Substitutions in a minibinder directed against a halobacterial universal stress protein

The target was a universal stress protein from Halobacteria, or possibly one domain of it.

Target sequence: MTRVLVTVERADRDRALLERAKALAVGAETDEDLLVVALATPEAYEEIEETLAVIGRAEHTTYAEDDVLDGVSADVEDTANDVLEPDVGYELRTIVAGVDEQAEALLGVANRTGCDHIFLPGYRRSPTKKAIFGDRAQRVILDFDGSVTVGMN

Starting binder sequence: MISEEEKKEKKEEEKRVKRLLNIAPYLVKRRRKTLSPPEFLRFARKIIKLLKEYVSGKYGVISEKSKDRILKYIALLKEIIKEYEE

In silico complex, binder last:
Amino acid sequence: MTRVLVTVERADRDRALLERAKALAVGAETDEDLLVVALATPEAYEEIEETLAVIGRAEHTTYAEDDVLDGVSADVEDTANDVLEPDVGYELRTIVAGVDEQAEALLGVANRTGCDHIFLPGYRRSPTKKAIFGDRAQRVILDFDGSVTVGMN
Amino acid sequence: MISEEEKKEKKEEEKRVKRLLNIAPYLVKRRRKTLSPPEFLRFARKIIKLLKEYVSGKYGVISEKSKDRILKYIALLKEIIKEYEE
């Protein structure tokens, strides 16, 4: 059976990728829910955590880790609802991992959930001093036993 | 004259405002579902107070664009509060 994983890093940028994953799932007539993975760094997590701390002081409450994770993925969830519902059901997961660990985390989730197609955003600039052209997308392409679609820009 | 330190502080404060405006609507939506009407009204008014403090410059200088975005969101919150008072 066909199951699709779509990675969303920035909801405003990656909407087109989500729509492409939807089109594939509809065309395959699969009964499997799309697996939407909200992908964030520990730095992004900390920024949300700090913001919730500011709000919590104003309302005299403390937010838990699950509240922070929900905050990290909130705009991804809103975009997924807008793009996918009611036509395609989806499951949302949030991965918080450093840039160098994200590909491994994605591969792990895809393998454990039986996905045979991964959609993920890509970019052209190498982030390292050694100009390693291998980034998250390259590692997923090399190591995933299935199809990979990369949405550039 | 704006020092390099003041430019850095302004950029950091603009980032905090952007994050706040991204998170607050989500949190307000969730609290509206989970809190009783009196509890939600108290929460919403505290959020408005916090937002006004940002506009006033209590936490640092921000652009007029950011102030306008905050004021627009405050107006939205006031409309939500008005629905409870009717």
């Amino acid at each position: 059976m066909t199951r699709v994983l779509v990675t969303v890093e920035r909801a405003d940028r990656d909407r087109a990728l989500l729509e492409r994953a939807k089109a594939l799932a509809v065309g395959a007539e699969t009964d499997e829910d799309l697996l939407v993975v909200a992908l964030a760094t520990p730095e992004a997590y900390e920024e949300i955590e700090e913001t919730l701390a500011v709000i919590g002081r104003a309302e005299h409450t403390t937010y838990a880790e699950d509240d922070v994770l929900d905050g990290v993925s909130a705009d991804v969830e809103d975009t997924a609802n807008d793009v996918l519902e009611p036509d395609v059901g989806y499951e949302l997961r949030t991965i918080v991992a450093g840039v160098d660990e994200q590909a491994e985390a994605l591969l792990g989730v895809a393998n454990r959930t039986g996905c045979d197609h991964i959609f993920l955003p890509g970019y052209r600039r190498s982030p390292t001093k050694k100009a390693i052209f291998g980034d998250r997308a390259q590692r997923v392409i090399l190591d995933f036993d299935g199809s990979v679609t990369v949405g550039m820009n | 004259m704006i020092s390099e330190e003041e430019k850095k502080e302004k950029k950091e404060e603009e980032k905090r405002v952007k994050r706040l405006l991204n998170i607050a609507p989500y949190l307000v939506k969730r609290r509206r579902k989970t809190l009783s009407p009196p509890e939600f009204l108290r929460f919403a008014r505290k959020i408005i107070k916090l937002l006004k403090e940002y506009v006033s410059g209590k936490y640092g200088v921000i652009s007029e664009k950011s102030k306008d975005r905050i004021l627009k969101y405050i107006a939205l919150l006031k409309e939500i509060i008005k629905e409870y008072e009717e």

All structures were predicted, and every outcome was inferred from them rather than measured.

In the first round, the binder substitutions p.Arg30Gln/p.Lys46Phe were predicted to be deleterious. Arg30, in the binder's first helix, had formed salt bridges with target Asp67 and Asp70, while Lys46, in the second helix, had rested against target Ala58 and Glu59. The variant could not be placed reliably on the target. Removing positive charge opposite acidic residues was a possible cause, although the two changes were not separated here.

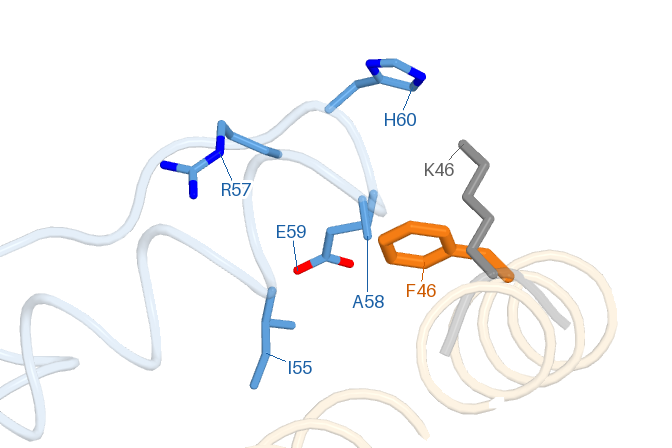
Binder p.Lys46Phe, laid onto the earlier design's pose near target Ala58 and Glu59, with the old side chain gray, the new one orange and target residues blue. These views use one predicted model apiece and draw its polar contacts as dashes; the text goes by what most predictions agree on, which may be fewer bonds.

Round 2 tested p.Leu20Ile, which was predicted to be neutral. In the first helix, Leu20 had touched target Thr51 and Ile55; isoleucine kept only Thr51, and binder Ile23 lost contact with target Gly71. A hydrophobic side chain of the same size was apparently tolerated, and the starting sequence remained the working design.

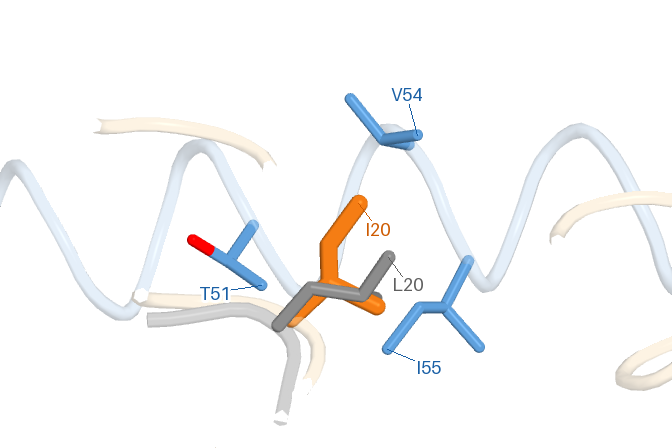
Binder p.Leu20Ile beside target Thr51, Val54 and Ile55.

With p.Leu20Tyr/p.Leu50Ile in round 3, the modelled interface deteriorated. Both leucines had met the same target helix, Leu20 at Thr51 and Ile55, and Leu50, from the binder's second helix, at Val54, Ile55 and Ala58. No dependable binding arrangement emerged. Either the larger ring or the altered branching might have disturbed this packing, and neither was kept.

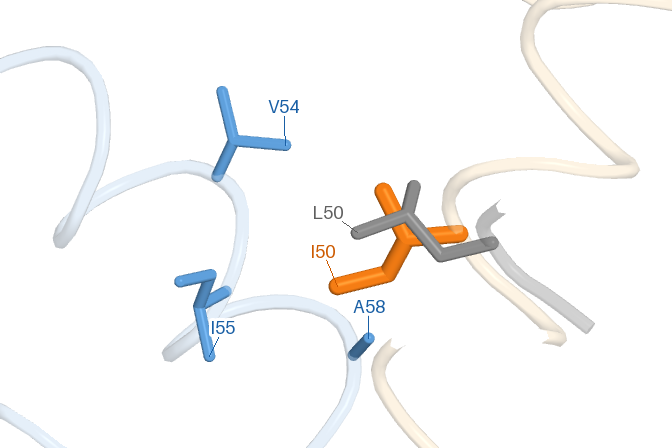
Binder p.Leu50Ile with target Val54, Ile55 and Ala58.

Round 4 introduced p.Lys46Phe alone, and predicted affinity decreased. Lysine had lain against target Ala58 and Glu59, whereas the position of the phenylalanine variant on the target was uncertain. This substitution was therefore harmful enough by itself in the starting background, leaving the effect of p.Arg30Gln unresolved.

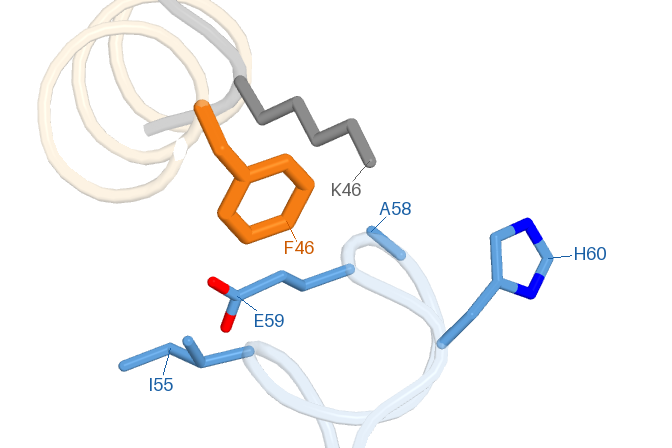
Binder p.Lys46Phe near target Ile55, Ala58, Glu59 and His60.

The pair p.Ile23Leu/p.Arg31Met, in round 5, was inferior by the score. In the first helix, Ile23 had contacted target Thr51 and Gly71, and Arg31 had formed a salt bridge with Glu59 while both touching and hydrogen bonding to Tyr63. Again the complex was not confidently modelled. Methionine could not supply the charge pairing, which may have mattered, but leucine could also have contributed. The working design was unchanged.

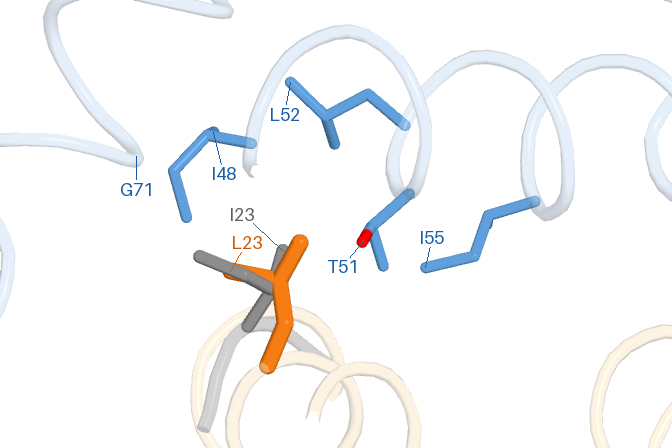
Binder p.Ile23Leu among target Ile48, Thr51, Leu52, Ile55 and Gly71.

In round 6, p.Ile23Met/p.Arg31Lys was expected to enhance affinity greatly. Met23 retained target Thr51 and Gly71 and also reached Ile48, Leu52 and Ile55, suggesting that a long, flexible side chain fitted this largely hydrophobic surface between two target helices. Lys31 preserved the salt bridge with Glu59, though not the contacts with Tyr63. The two contributions could not be apportioned, and both substitutions entered the working design.

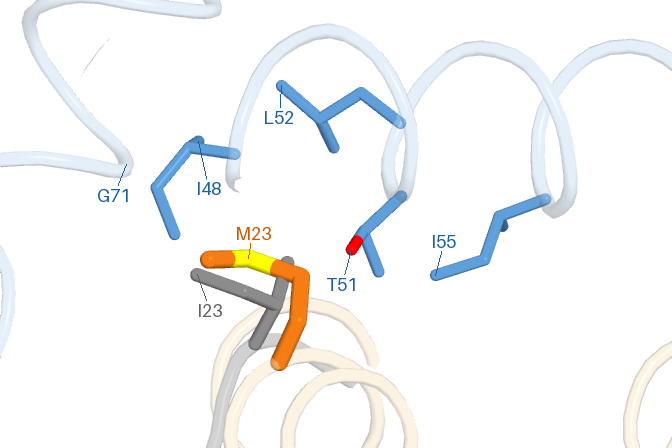
Binder p.Ile23Met among target Ile48, Thr51, Leu52, Ile55 and Gly71.

The modelled interface improved with p.Ala24Ile in round 7. Alanine, in the first helix, had only grazed target Ile55, whereas isoleucine packed against it, probably burying more nonpolar surface. Binder Lys46 also gained a hydrogen bond to the backbone of target Glu59. This single substitution was carried forward.

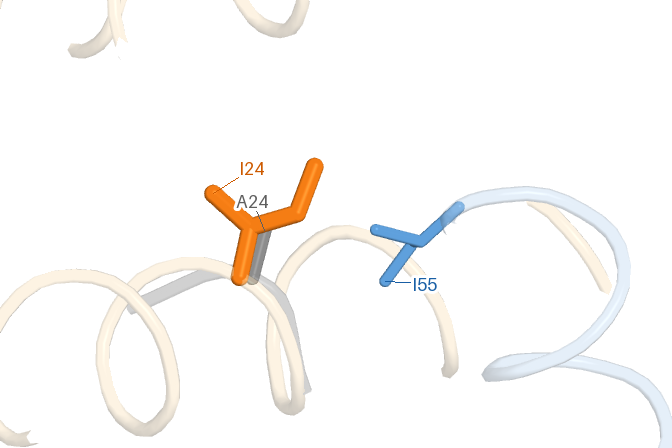
Binder p.Ala24Ile opposite target Ile55.

Round 8 brought p.Ile47Thr, and predicted affinity fell. Ile47, in the second helix, had lightly touched target Ile55; threonine made only a faint contact with Glu59. The salt bridge from binder Lys31 to Glu59 disappeared, as did the contact of binder Leu50 with target Val54. The smaller, more polar residue may have supported the neighbouring side chains less well, and it was discarded.

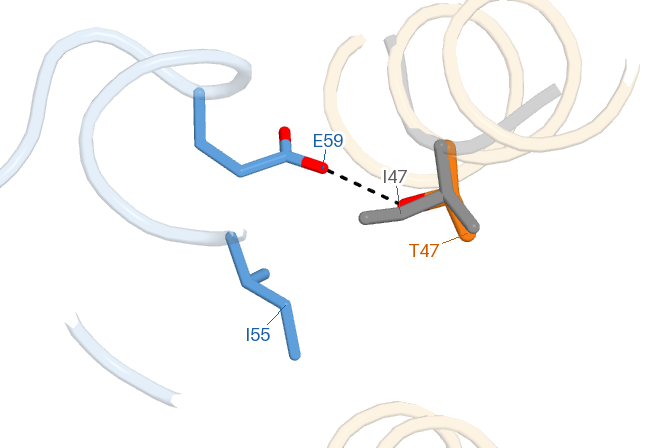
Binder p.Ile47Thr near target Ile55 and Glu59.

In round 9, p.Arg19Lys/p.Leu20His/p.Tyr26Trp, all in the first helix, was predicted to be strongly deleterious. Lys19 lacked the salt bridge that arginine had made with target Glu47, merely brushing that residue and Thr51. His20 met Thr51 and Val54 instead of Ile55, while Trp26 added Gly71 to the tyrosine's contacts with Asp70 and Ala74. Binder Met23 also lost Ile55, and Lys31 lost its bonds to Glu59 and Tyr63. Weaker charge pairing and hydrophobic packing offered a plausible explanation, without singling out one substitution. None was retained.

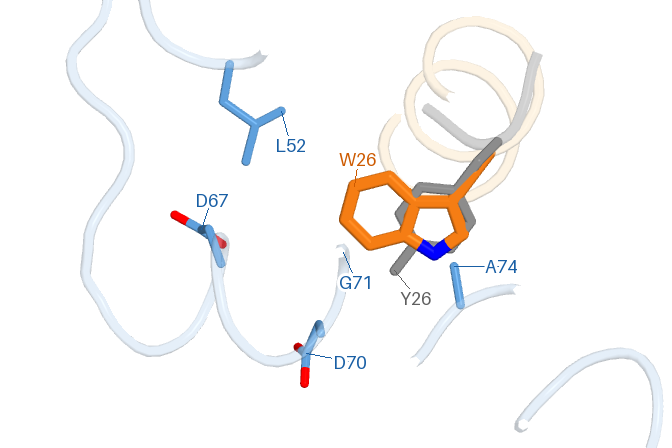
Binder p.Tyr26Trp with target Leu52, Asp67, Asp70, Gly71 and Ala74.

The combination p.Asn22Arg/p.Lys46Asp proved superior by the score in round 10. Asn22, in the first helix, had made no stable contact, and arginine now reached weakly toward target Ile48, Gly71 and Asp75. Asp46 still touched Glu59 but gave up Ala58 and the backbone hydrogen bond. Binder Arg19 gained target Thr51, while Met23 lost Leu52 and Ile55. Positive charge near Asp75 may have helped, but these mixed changes did not readily explain the gain, particularly with an aspartate placed beside a glutamate. Both substitutions joined the working design.

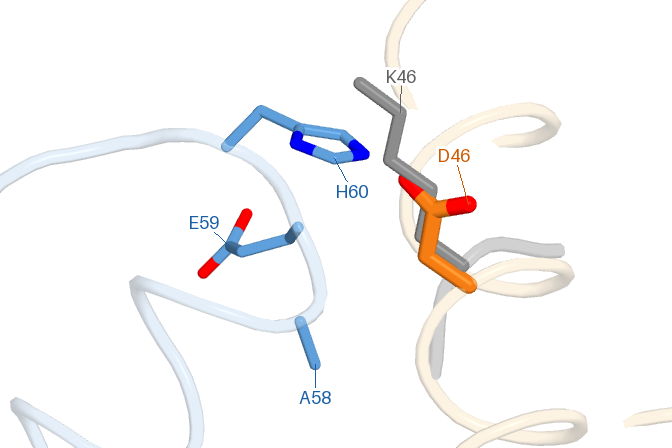
Binder p.Lys46Asp beside target Ala58, Glu59 and His60.

Round 11 combined p.Tyr26Met/p.Val55Leu/p.Asp68Lys, which was expected to reduce affinity. Tyr26 had lain against target Ala74, whereas methionine only skimmed Gly71 and Ala74. Binder positions 55 and 68, in the second and third helices, had no persistent target contact before or after. Binder Met23 regained target Leu52, and Arg19 lost Thr51. Loss of the aromatic ring was a reasonable suspect, although indirect effects of the other changes remained possible. The variant was set aside.

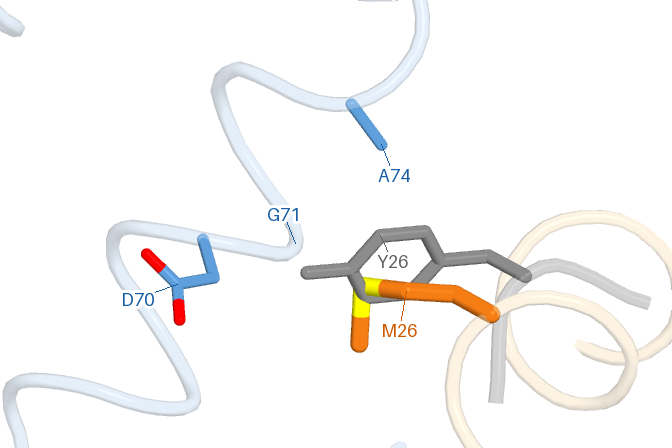
Binder p.Tyr26Met near target Asp70, Gly71 and Ala74.

Predicted affinity was essentially unchanged by p.Ile2Leu/p.Ile80Leu in round 12. Binder position 2, in the N-terminal loop, and position 80, in the third helix, had no lasting contact with the target in either version. These conservative exchanges away from the interface were not adopted.

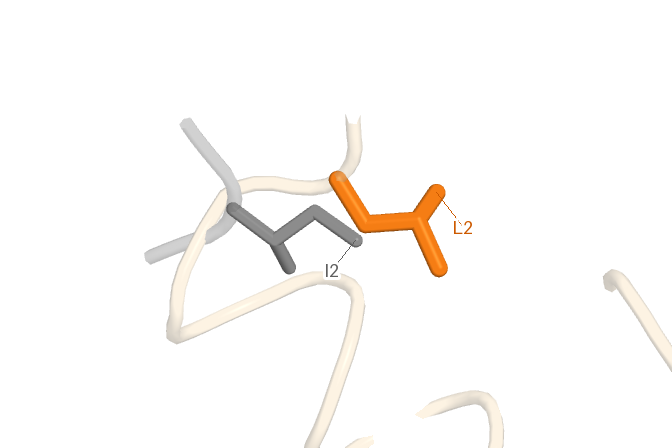
Binder p.Ile2Leu, with the old binder laid onto the new pose and no target residue close enough to be drawn.

In round 13, predicted affinity increased with p.Pro25Asn/p.Tyr26Phe/p.Ile47Met. Phe26 covered target Asp70, Gly71 and Ala74, where tyrosine had by then held only Ala74. Met47 packed against Ile55 and Glu59, replacing the isoleucine's marginal contact with Ile55. Position 25 remained off the interface, although removing proline may have relaxed the first helix. Elsewhere, binder Arg19 gained target Ile48, Met23 recovered Leu52, and Arg30 regained its salt bridge with Asp67. Fuller packing from both helices was a likely reason, and the three substitutions were carried forward together.

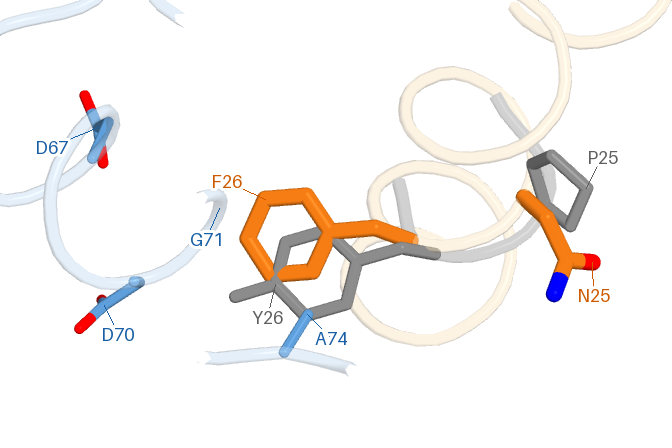
Binder p.Tyr26Phe and p.Pro25Asn with target Asp67, Asp70, Gly71 and Ala74.

Round 14 examined p.Phe26Trp, which was predicted to be neutral. Tryptophan kept target Asp70, Gly71 and Ala74 and extended to Leu52, with no evident benefit, so phenylalanine stayed. The small glycine and alanine presumably left room for either ring. This tolerance suggested that the decline in round 9 owed more to positions 19 and 20, although the backgrounds differed.

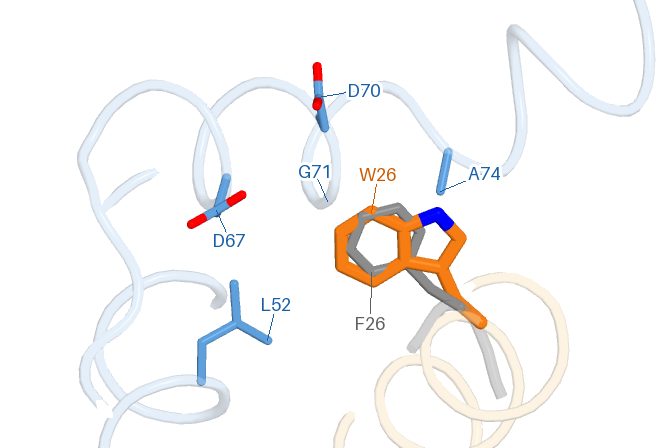
Binder p.Phe26Trp with target Leu52, Asp67, Asp70, Gly71 and Ala74.

The substitutions p.Arg22Tyr/p.Leu27Gly caused the modelled interface to deteriorate sharply in round 15. Arg22 had by then formed a salt bridge with target Asp75; tyrosine instead touched Ala74 and Asp75 and hydrogen bonded to the latter's backbone. Leu27, in the first helix, had packed against target Leu52, Ile55 and Tyr63, all of which glycine lost. Contacts from binder Arg30 to Asp67, Lys31 to Tyr63 and Leu50 to Ile55 also vanished. A hydrophobic cavity, a more flexible helix and the missing charge could each have contributed, and the pair was rejected.

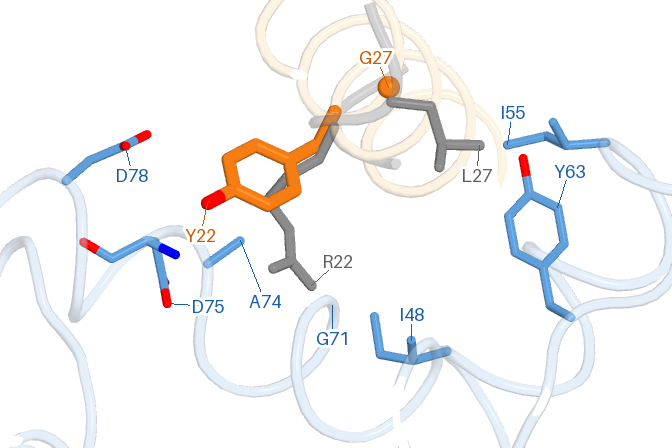
Binder p.Arg22Tyr and p.Leu27Gly with target Ile48, Ile55, Tyr63, Ala74 and Asp75.

In round 16, p.Leu20Arg/p.Phe43Trp was far inferior by the score. Leu20 had contacted target Thr51 and Ile55, and Phe43, in the second helix, had rested on Glu59. The variant yielded no trustworthy complex and was dropped. Arginine, like tyrosine and histidine before it, may have been too large or polar for position 20, but each had been accompanied by other substitutions.

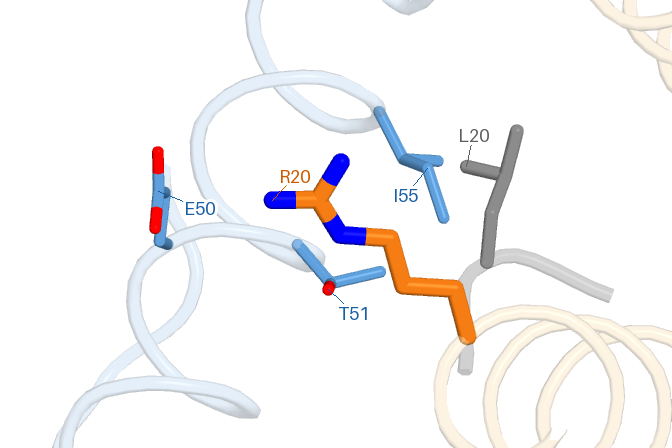
Binder p.Leu20Arg near target Glu50, Thr51 and Ile55.

Round 17 introduced p.Asp46Tyr, and predicted affinity remained about level. Aspartate had touched target Glu59, while tyrosine also reached Ala58 and His60. The broader contact conferred no advantage, and Asp46 was kept. Since phenylalanine had been unfavorable here in the starting design, no simple rule of size or charge accounted for this position.

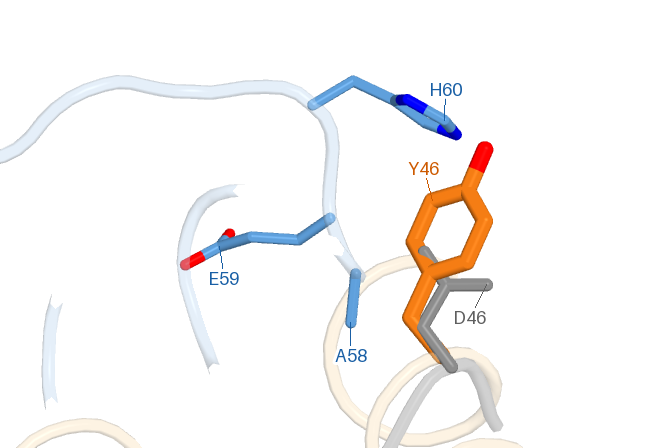
Binder p.Asp46Tyr beside target Ala58, Glu59 and His60.

The best design overall was that of round 13, carrying p.Asn22Arg/p.Ile23Met/p.Ala24Ile/p.Pro25Asn/p.Tyr26Phe/p.Arg31Lys/p.Lys46Asp/p.Ile47Met. Its interface was confidently modelled, and it was far superior to the starting design by the score.

Final binder sequence: MISEEEKKEKKEEEKRVKRLLRMINFLVKRKRKTLSPPEFLRFARDMIKLLKEYVSGKYGVISEKSKDRILKYIALLKEIIKEYEE

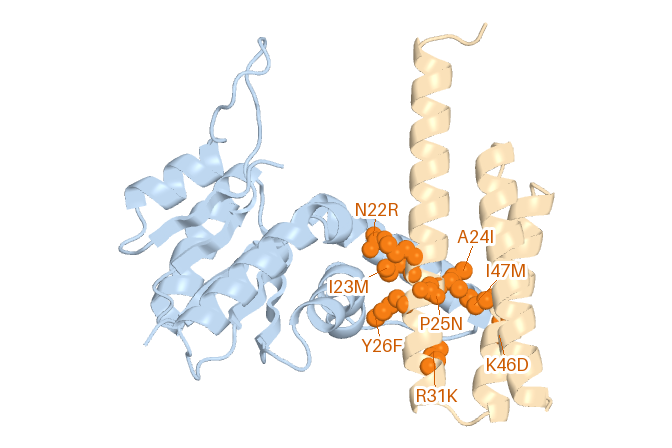
The final complex, with the target pale blue, the binder pale orange and side chains that differ from the start as orange spheres.

Taken together, the predictions favored a hydrophobic centre bordered by positive charge. Binder Leu20, Ile24, Leu27, Met47 and Leu50 converged on target Ile55, while Met23 covered Ile48, Thr51, Leu52 and Gly71. Flexible methionines at positions 23 and 47 featured in improved combinations, and isoleucine at 24 was favored over alanine on its own. Position 26 suited an aromatic ring, phenylalanine or tryptophan, over target Gly71 and Ala74. Around this centre, binder Arg19 paired with target Glu47, Arg22 with Asp75, Lys29 with Asp78, Arg30 with Asp67 and Asp70, and Lys31 with Glu59. Binder Phe43 and Asp46 also rested on Glu59, with tyrosine an equivalent choice at 46.

The predictions disfavored threonine at binder position 47 and, in the starting background, phenylalanine at 46. On the weaker evidence of combined substitutions, they also argued against bulky or polar residues at 20, glycine at 27, loss of the ring at 26, and removal of positive charge at 22, 30 or 31. Extra contact alone was not reliably rewarded; the favored designs filled the nonpolar surface around target Ile55 while keeping basic side chains within reach of the surrounding acidic residues.